# Side-chain changes in a nanobody against a 4'-phosphopantetheinyl transferase domain-containing protein

The target is a 4'-phosphopantetheinyl transferase domain-containing protein from a yeast.

Target sequence: MVKVGITLGIGVDIVKRSRFKRLLSKNPAFSVRLAQRILHPKHEAHRFKNMNNERQVQYIAGSWAAKEAVFKTLTPNEQEQFNFNEWYRYHDNNGKPFIWNDNFKVENDEFHLSVSHDEDYIVATVLRQRLFDIEVL

Starting nanobody, numbered sequentially along the chain: QVQLQESGGGLVQAGGSLRLSCAASERTVIFDYMGWYRQAPGKEREFVATIMDDGLTYYADSVKGRFTISRDNAKNTVYLQMNSLKPEDTAVYYCAAVLLRPLILEWYWGQGTQVTVSS

Here is the predicted structure of the unmutated complex.
């Protein structure tokens, strides 16, 4: 038995770090609310709170880009139910990045993540695959 | 296209009151945040008050107990009740709103309304 992944979609998003730097610096109440709206409360929020300001800008901008990229792989019905803070980034035992939502209904799907940055830009790419078991003769 | 329009500014004596209003041109949009900022001549724009989509409010220390922010989601309007006004409250007051949705990260500003508090 071999697992085979069929690509269901690819999503990409690019953001400017400086946009989020301005958002986080102007209003303490807004920065708390922005983090609550974008970051997963169990998997991401505690880590974010322990970062310095520069790392916080990077983290929330990267999370926004990654979750926007997820959104672009979803069907219209799945997009209607999308909340940024239900999704979280994680790494497998090999350190490879993924993104998941514990409430997502399709158990055999994987969302592979790649995030890169250069200067002011962060780009995130998400590949959505559905896994099947097939027999090898 | 969303536009914010402030009203209710003017000249008032110290100790007086004013009520600012800010209406959004698009009534079907529910903003994640609405709030007020102010800018005195020669100074940077500073935070005054904000109200979240769930009604939670935050105030700058300089206005706590004197200013009250509220919103009417049906009219897509935010209000700032300013009591016990002081000369240092003199500024242009700007309405701000933020929309956070998939594919949309937008920050909107009004054009400002002048508040002048005479001693």
């Amino acid at each position: 038995m071999v697992k085979v992944g069929i690509t269901l979609g690819i999503g990409v998003d690019i953001v400017k770090r400086s946009r989020f730097k301005r958002l986080l610096s102007k209003n303490p109440a807004f920065s708390v609310r922005l983090a609550q709206r974008i970051l997963h409360p169990k998997h991401e929020a505690h880590r974010f709170k322990n970062m310095n300001n520069e790392r916080q800008v990077q983290y929330i901008a990267g999370s926004w880009a990654a979750k926007e990229a997820v959104f672009k792989t979803l069907t219209p019905n799945e997009q209607e139910q999308f909340n940024f803070n239900e999704w979280y980034r994680y790494h497998d035992n090999n350190g490879k990045p993924f993104i998941w939502n514990d409430n997502f209904k399709v158990e055999n799907d994987e969302f592979h993540l790649s995030v890169s940055h250069d200067e002011d830009y962060i780009v995130a790419t998400v590949l959505r695959q559905r896994l099947f078991d097939i027999e090898v003769l | 296209q969303v536009q914010l329009q402030e009203s209710g500014g003017g000249l008032v004596q110290a100790g007086g009151s004013l009520r600012l209003s800010c209406a959004a041109s698009e009534r079907t949009v529910i903003f994640d945040y609405m709030g007020w900022y102010r800018q005195a001549p020669g100074k940077e724009r500073e935070f005054v008050a904000t109200i979240m989509d769930d009604g939670l409010t935050y105030y700058a220390d300089s206005v706590k107990g004197r200013f009250t922010i509220s919103r009417d989601n049906a009219k897509n309007t935010v209000y700032l009740q300013m009591n016990s006004l002081k000369p240092e409250d003199t500024a242009v007051y700007y309405c701000a709103a933020v929309l956070l949705r998939p594919l949309i990260l937008e920050w909107y500003w009004g054009q400002g309304t002048q508040v002048t508090v005479s001693s």

All structures and binding outcomes here are computed predictions rather than measurements.

## Variant 1: Leu103Lys

Leu103Lys leaves the nanobody a weaker predicted binder. In CDR3, Leu103 lies against target Phe71 and Lys72 and hydrogen-bonds through its backbone to target Glu68. The lysine variant cannot be placed reliably, perhaps because it trades a nonpolar contact for positive charge beside Lys72. The starting design remains the template, the best design so far.

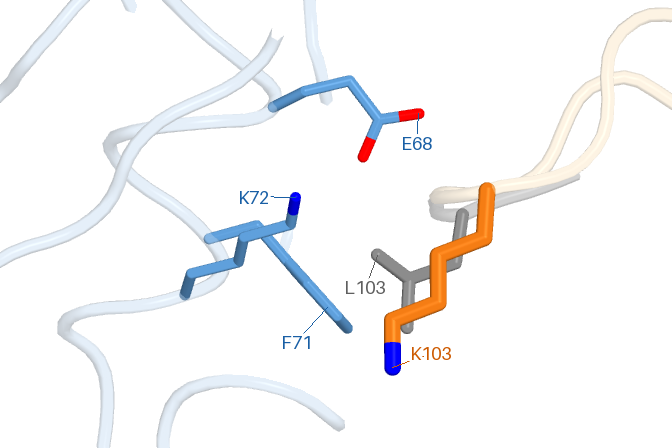
Leu103Lys near target Glu68, Phe71 and Lys72, with the old side chain gray, the new one orange and target residues blue. Here and below, any dashes link polar atoms that lie close in one sampled model; the text counts only contacts that most of the models share.

## Variant 2: Leu100Trp

With Leu100Trp, the binder is predicted to rank alongside the template. Leu100 in CDR3 touches target Leu34 and Trp64, whereas tryptophan keeps Leu34, leaves Trp64 and reaches Phe30, Arg33 and Arg37. The larger ring seems to exchange one useful surface for another, and leucine stays.

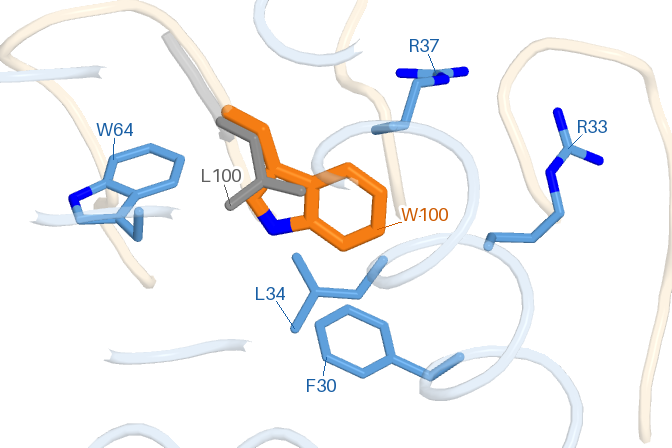
Leu100Trp among target Phe30, Arg33, Leu34, Arg37 and Trp64.

## Variant 3: Leu105Phe

Introduced into CDR3, Leu105Phe roughly conserves the computed affinity. Both residues contact target Arg19, Phe20, Leu23 and Trp64 and form a backbone hydrogen bond to Arg19, although binder Met52 loses touch with target Ala29. This largely nonpolar patch appears to accept either side chain, and the template is unchanged.

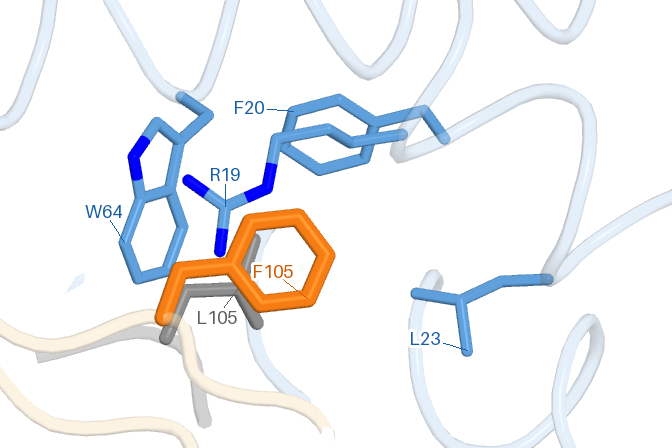
Leu105Phe beside target Arg19, Phe20, Leu23 and Trp64.

## Variant 4: Pro102Gly

Pro102Gly makes the nanobody a far weaker binder in the prediction and is discarded. Pro102 in CDR3 nestles against target Phe71, Phe82 and Phe84, while the glycine variant has no dependable placement. Removing the ring probably costs both the contact with this aromatic cluster and the stiffness of the loop.

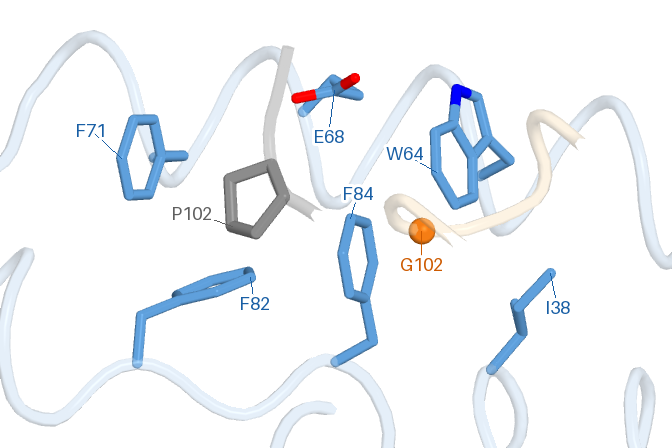
Pro102Gly laid onto the template's pose, with target Ile38, Trp64, Glu68, Phe71, Phe82 and Phe84.

## Variant 5: Arg101Tyr

With Arg101Tyr, the binder is expected to rank below the template. Arg101 in CDR3 sits close to target Arg37, so a neutral residue might relieve repulsion between like charges. Yet the tyrosine variant's binding mode is uncertain, and the contacts do not explain the loss. Arginine is retained.

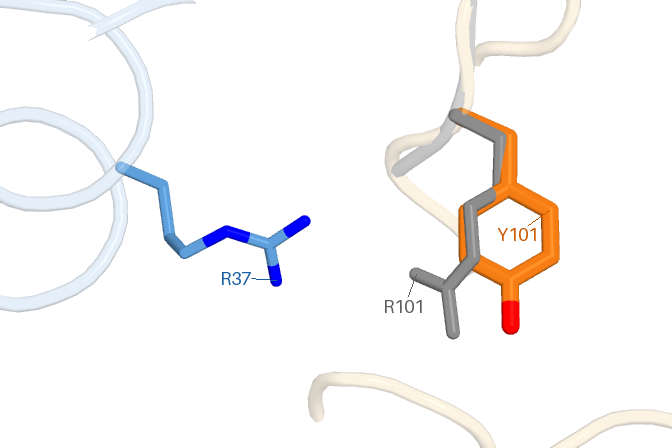
Arg101Tyr next to target Arg37.

## Variant 6: Met52Phe

Placed in CDR2, Met52Phe improves the predicted affinity. Methionine rests on target Ala29 and Arg33, and phenylalanine keeps both while adding Phe30. A rigid aromatic ring plausibly covers this helical surface better than a flexible chain does. Phe52 becomes part of the template.

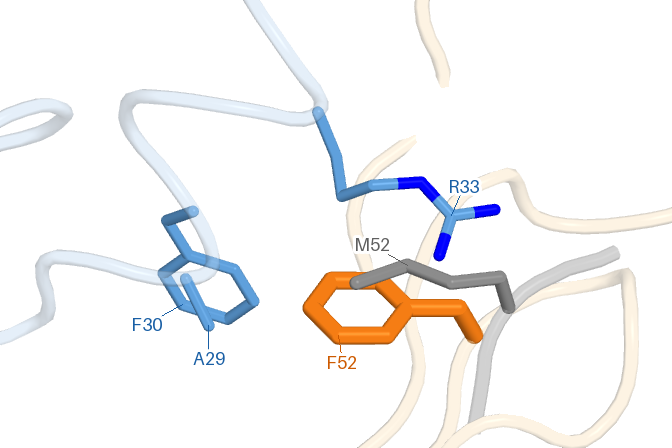
Met52Phe with target Ala29, Phe30 and Arg33.

## Variant 7: Pro102Met

Pro102Met leaves a much weaker modelled binder and is not kept. Proline's fit against target Phe71, Phe82 and Phe84 gives way to a poorly defined complex. Since methionine is also nonpolar, hydrophobicity alone seems insufficient here.

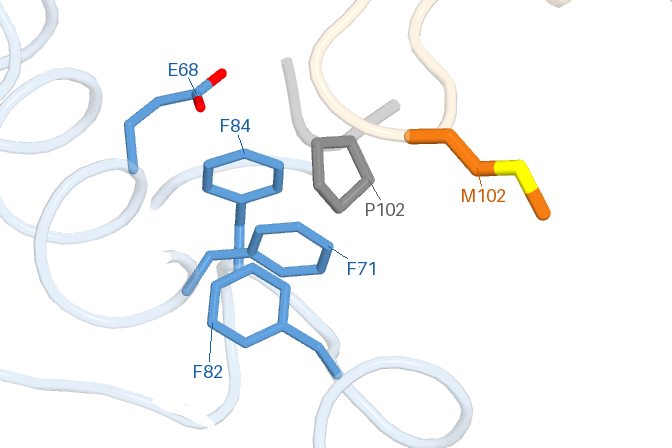
Pro102Met near target Glu68, Phe71, Phe82 and Phe84.

## Variant 8: Pro102Trp

With Pro102Trp, predicted binding falls far below that of the template, which stands. Tryptophan could in principle stack on the target phenylalanines that proline touches, but no trustworthy arrangement emerges. Its bulk may compound the loss of proline's backbone constraint.

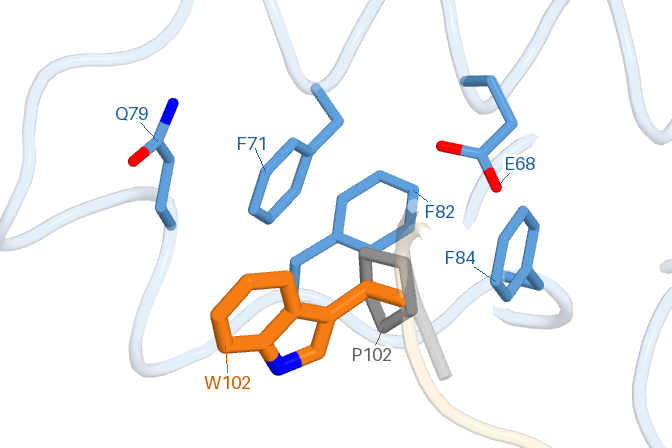
Pro102Trp among target Glu68, Phe71, Gln79, Phe82 and Phe84.

## Variant 9: Pro102Ser

Introduced into the binder, Pro102Ser severely compromises the computed affinity. Small, polar serine offers little to the target's aromatic cluster, and the model settles on no clear complex. Because small, large, polar and nonpolar replacements all fare badly, the likely requirement is proline's own ring and the loop shape it imposes. Pro102 stays.

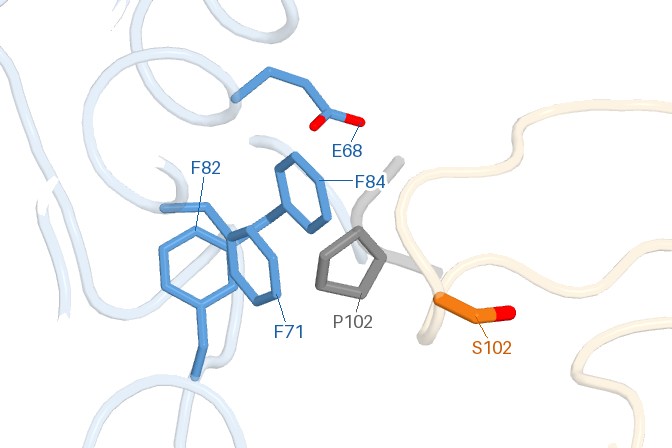
Pro102Ser beside target Glu68, Phe71, Phe82 and Phe84.

## Variant 10: Leu105Phe

Leu105Phe, now made alongside Phe52, leaves an about equally good predicted binder. Contacts with target Arg19, Phe20, Leu23 and Trp64 persist, as does the backbone hydrogen bond. Elsewhere, binder Phe52 loses target Ala29, and binder Leu100 loses target Ile38 and Phe84, which it touches in this template. The added bulk again brings no evident benefit, so leucine remains.

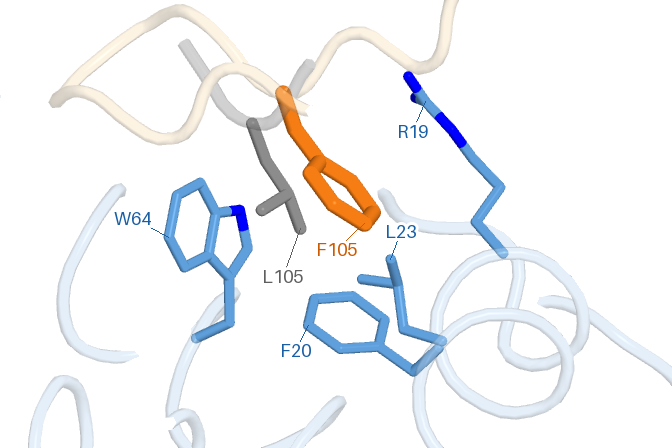
Leu105Phe with target Arg19, Phe20, Leu23 and Trp64.

## Variant 11: Tyr33Glu

With Tyr33Glu, the binder is predicted to rank far above the template. Tyr33 in CDR1 simply leans on target Phe30. Glutamate preserves that contact and adds a salt bridge to target Lys26 and a hydrogen bond to target Asn27.

Neighbouring contacts shift too. Binder framework residue Tyr37 gains hydrogen bonds to Lys26, including its backbone, and binder Val98 now touches the same lysine. Binder Leu100 and Trp107 lose target Ile38 and Phe30, respectively. The polar network around Lys26 probably outweighs these losses, and Glu33 is carried forward.

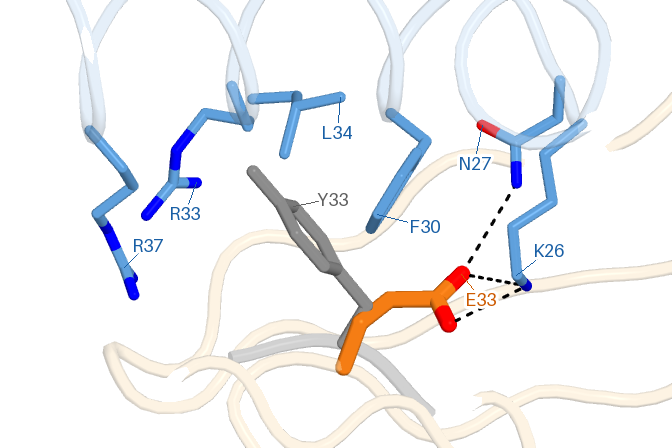
Tyr33Glu among target Lys26, Asn27, Phe30, Arg33, Leu34 and Arg37.

## Variant 12: Asp53Gln

In CDR2, Asp53Gln gives a modelled affinity that is essentially conserved. Aspartate forms salt bridges with target Arg33 and Arg37, whereas glutamine finds no lasting partner, and binder Leu100 picks up contact with Arg37. The bridges may be dispensable because binder Asp54 and Asp32 also pair with these arginines. The template keeps Asp53.

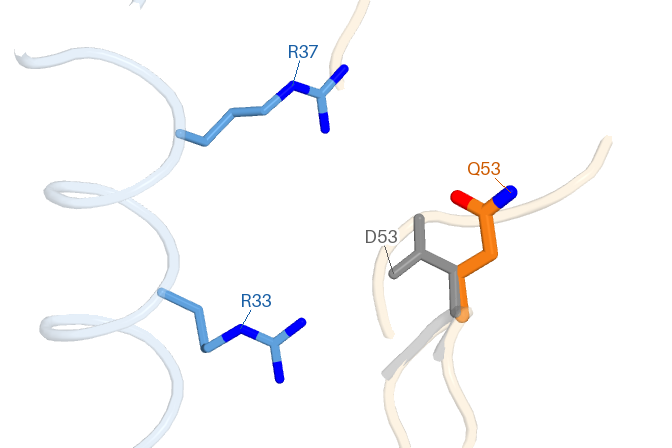
Asp53Gln near target Arg33 and Arg37.

## Variant 13: Trp107Glu

Trp107Glu makes the nanobody a stronger predicted binder. In the template, this CDR3 tryptophan lies across target Arg22, Leu23 and Lys26, while glutamate forms salt bridges with Arg22 and Lys26. Binder Glu33 gives up its own bridge to Lys26, and binder Tyr37 its bond to that residue's backbone. Even so, complementary charge appears to suit this basic patch better than a large ring, and Glu107 joins the template.

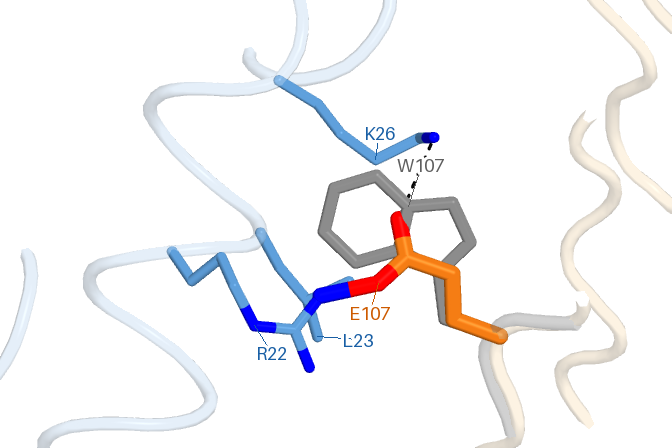
Trp107Glu beside target Arg22, Leu23 and Lys26.

## Variant 14: Val98Gly

With Val98Gly, the binder is expected to fall below the template. Val98 in CDR3 sits against target Lys26 and Phe30, but glycine makes no persistent contact. Binder Tyr37 also loses its hydrogen bond to Lys26, and binder Leu100 swaps target Phe84 for Leu34. Binder Glu33 regains its bridge to Lys26 and binder Asp32 settles against target Arg37, apparently without making up for the missing side chain. Valine is kept.

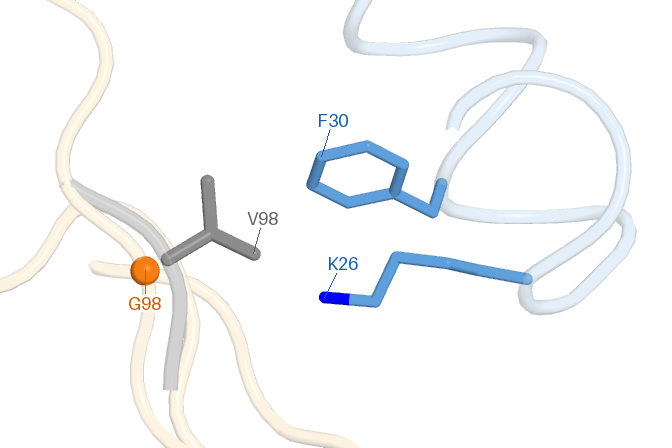
Val98Gly with target Lys26 and Phe30.

## Variant 15: Tyr58Phe

Introduced into CDR2, Tyr58Phe leaves the computed affinity about the same. Either ring rests on target Pro28 and Ala29, suggesting that the hydroxyl contributes little. The template retains tyrosine.

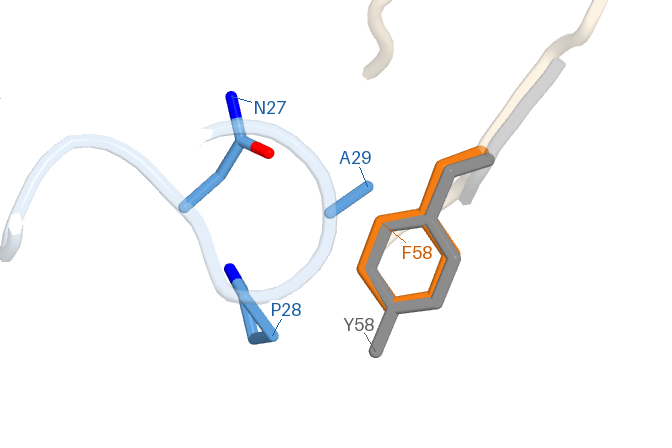
Tyr58Phe near target Asn27, Pro28 and Ala29.

## Variant 16: Leu100Val

Leu100Val yields a binder predicted to be about as good as the template. Leucine here touches target Trp64 and Phe84. Valine keeps Trp64, trades Phe84 for target Leu34 and Arg37, and forms a backbone hydrogen bond to Arg37, while binder Glu107 gains packing against target Lys26. The exchanges seem to balance, and the change is not adopted.

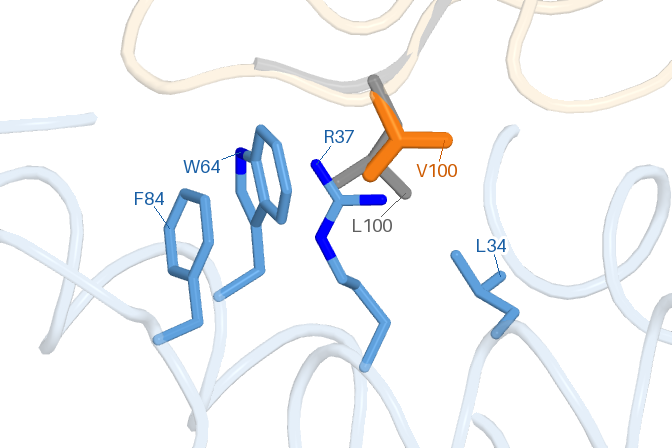
Leu100Val among target Leu34, Arg37, Trp64 and Phe84.

## The resulting design

The best design carries Tyr33Glu, Met52Phe and Trp107Glu. It is predicted to bind far better than the starting nanobody, through a confidently modelled interface.

Final sequence: QVQLQESGGGLVQAGGSLRLSCAASERTVIFDEMGWYRQAPGKEREFVATIFDDGLTYYADSVKGRFTISRDNAKNTVYLQMNSLKPEDTAVYYCAAVLLRPLILEEYWGQGTQVTVSS

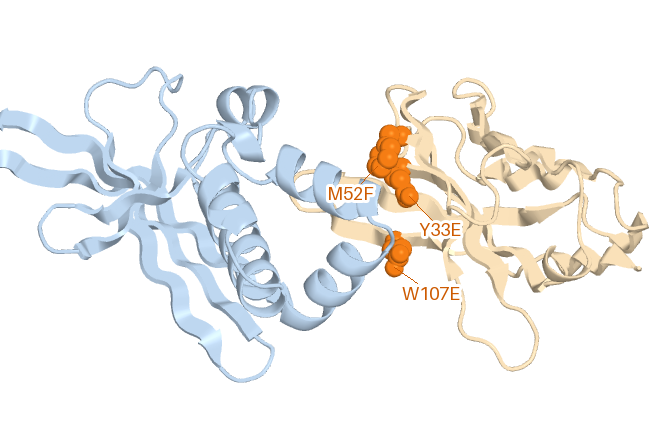
The whole final complex, with the target pale blue, the binder pale orange and the side chains that differ from the start as orange spheres.

## What this target wants from a binder

The predictions favor a nonpolar CDR3 core. Binder Pro102 meets target Phe71, Phe82 and Phe84, and tolerates none of the replacements tried. Around it, binder Leu103 covers target Phe71 and Lys72, and binder Val98 covers target Lys26 and Phe30. Other binder positions are more permissive: leucine or phenylalanine serves at 105, leucine, valine or tryptophan at 100, and tyrosine or phenylalanine at 58. At 52, phenylalanine is preferred to methionine, probably because it reaches target Phe30.

Beside this core, the predictions favor acidic side chains facing the target's basic and polar residues. Binder Glu107 pairs with target Arg22 and Lys26, while binder Glu33 and Tyr37 hydrogen-bond to target Asn27. Binder Asp32, Asp53 and Asp54 engage the patch formed by target Arg33 and Arg37, although glutamine does about as well at 53.

The changes to avoid in the binder, according to the models, are replacing Pro102, putting lysine at 103, stripping the side chain from 98, and exchanging Arg101 for tyrosine despite its apparent charge conflict.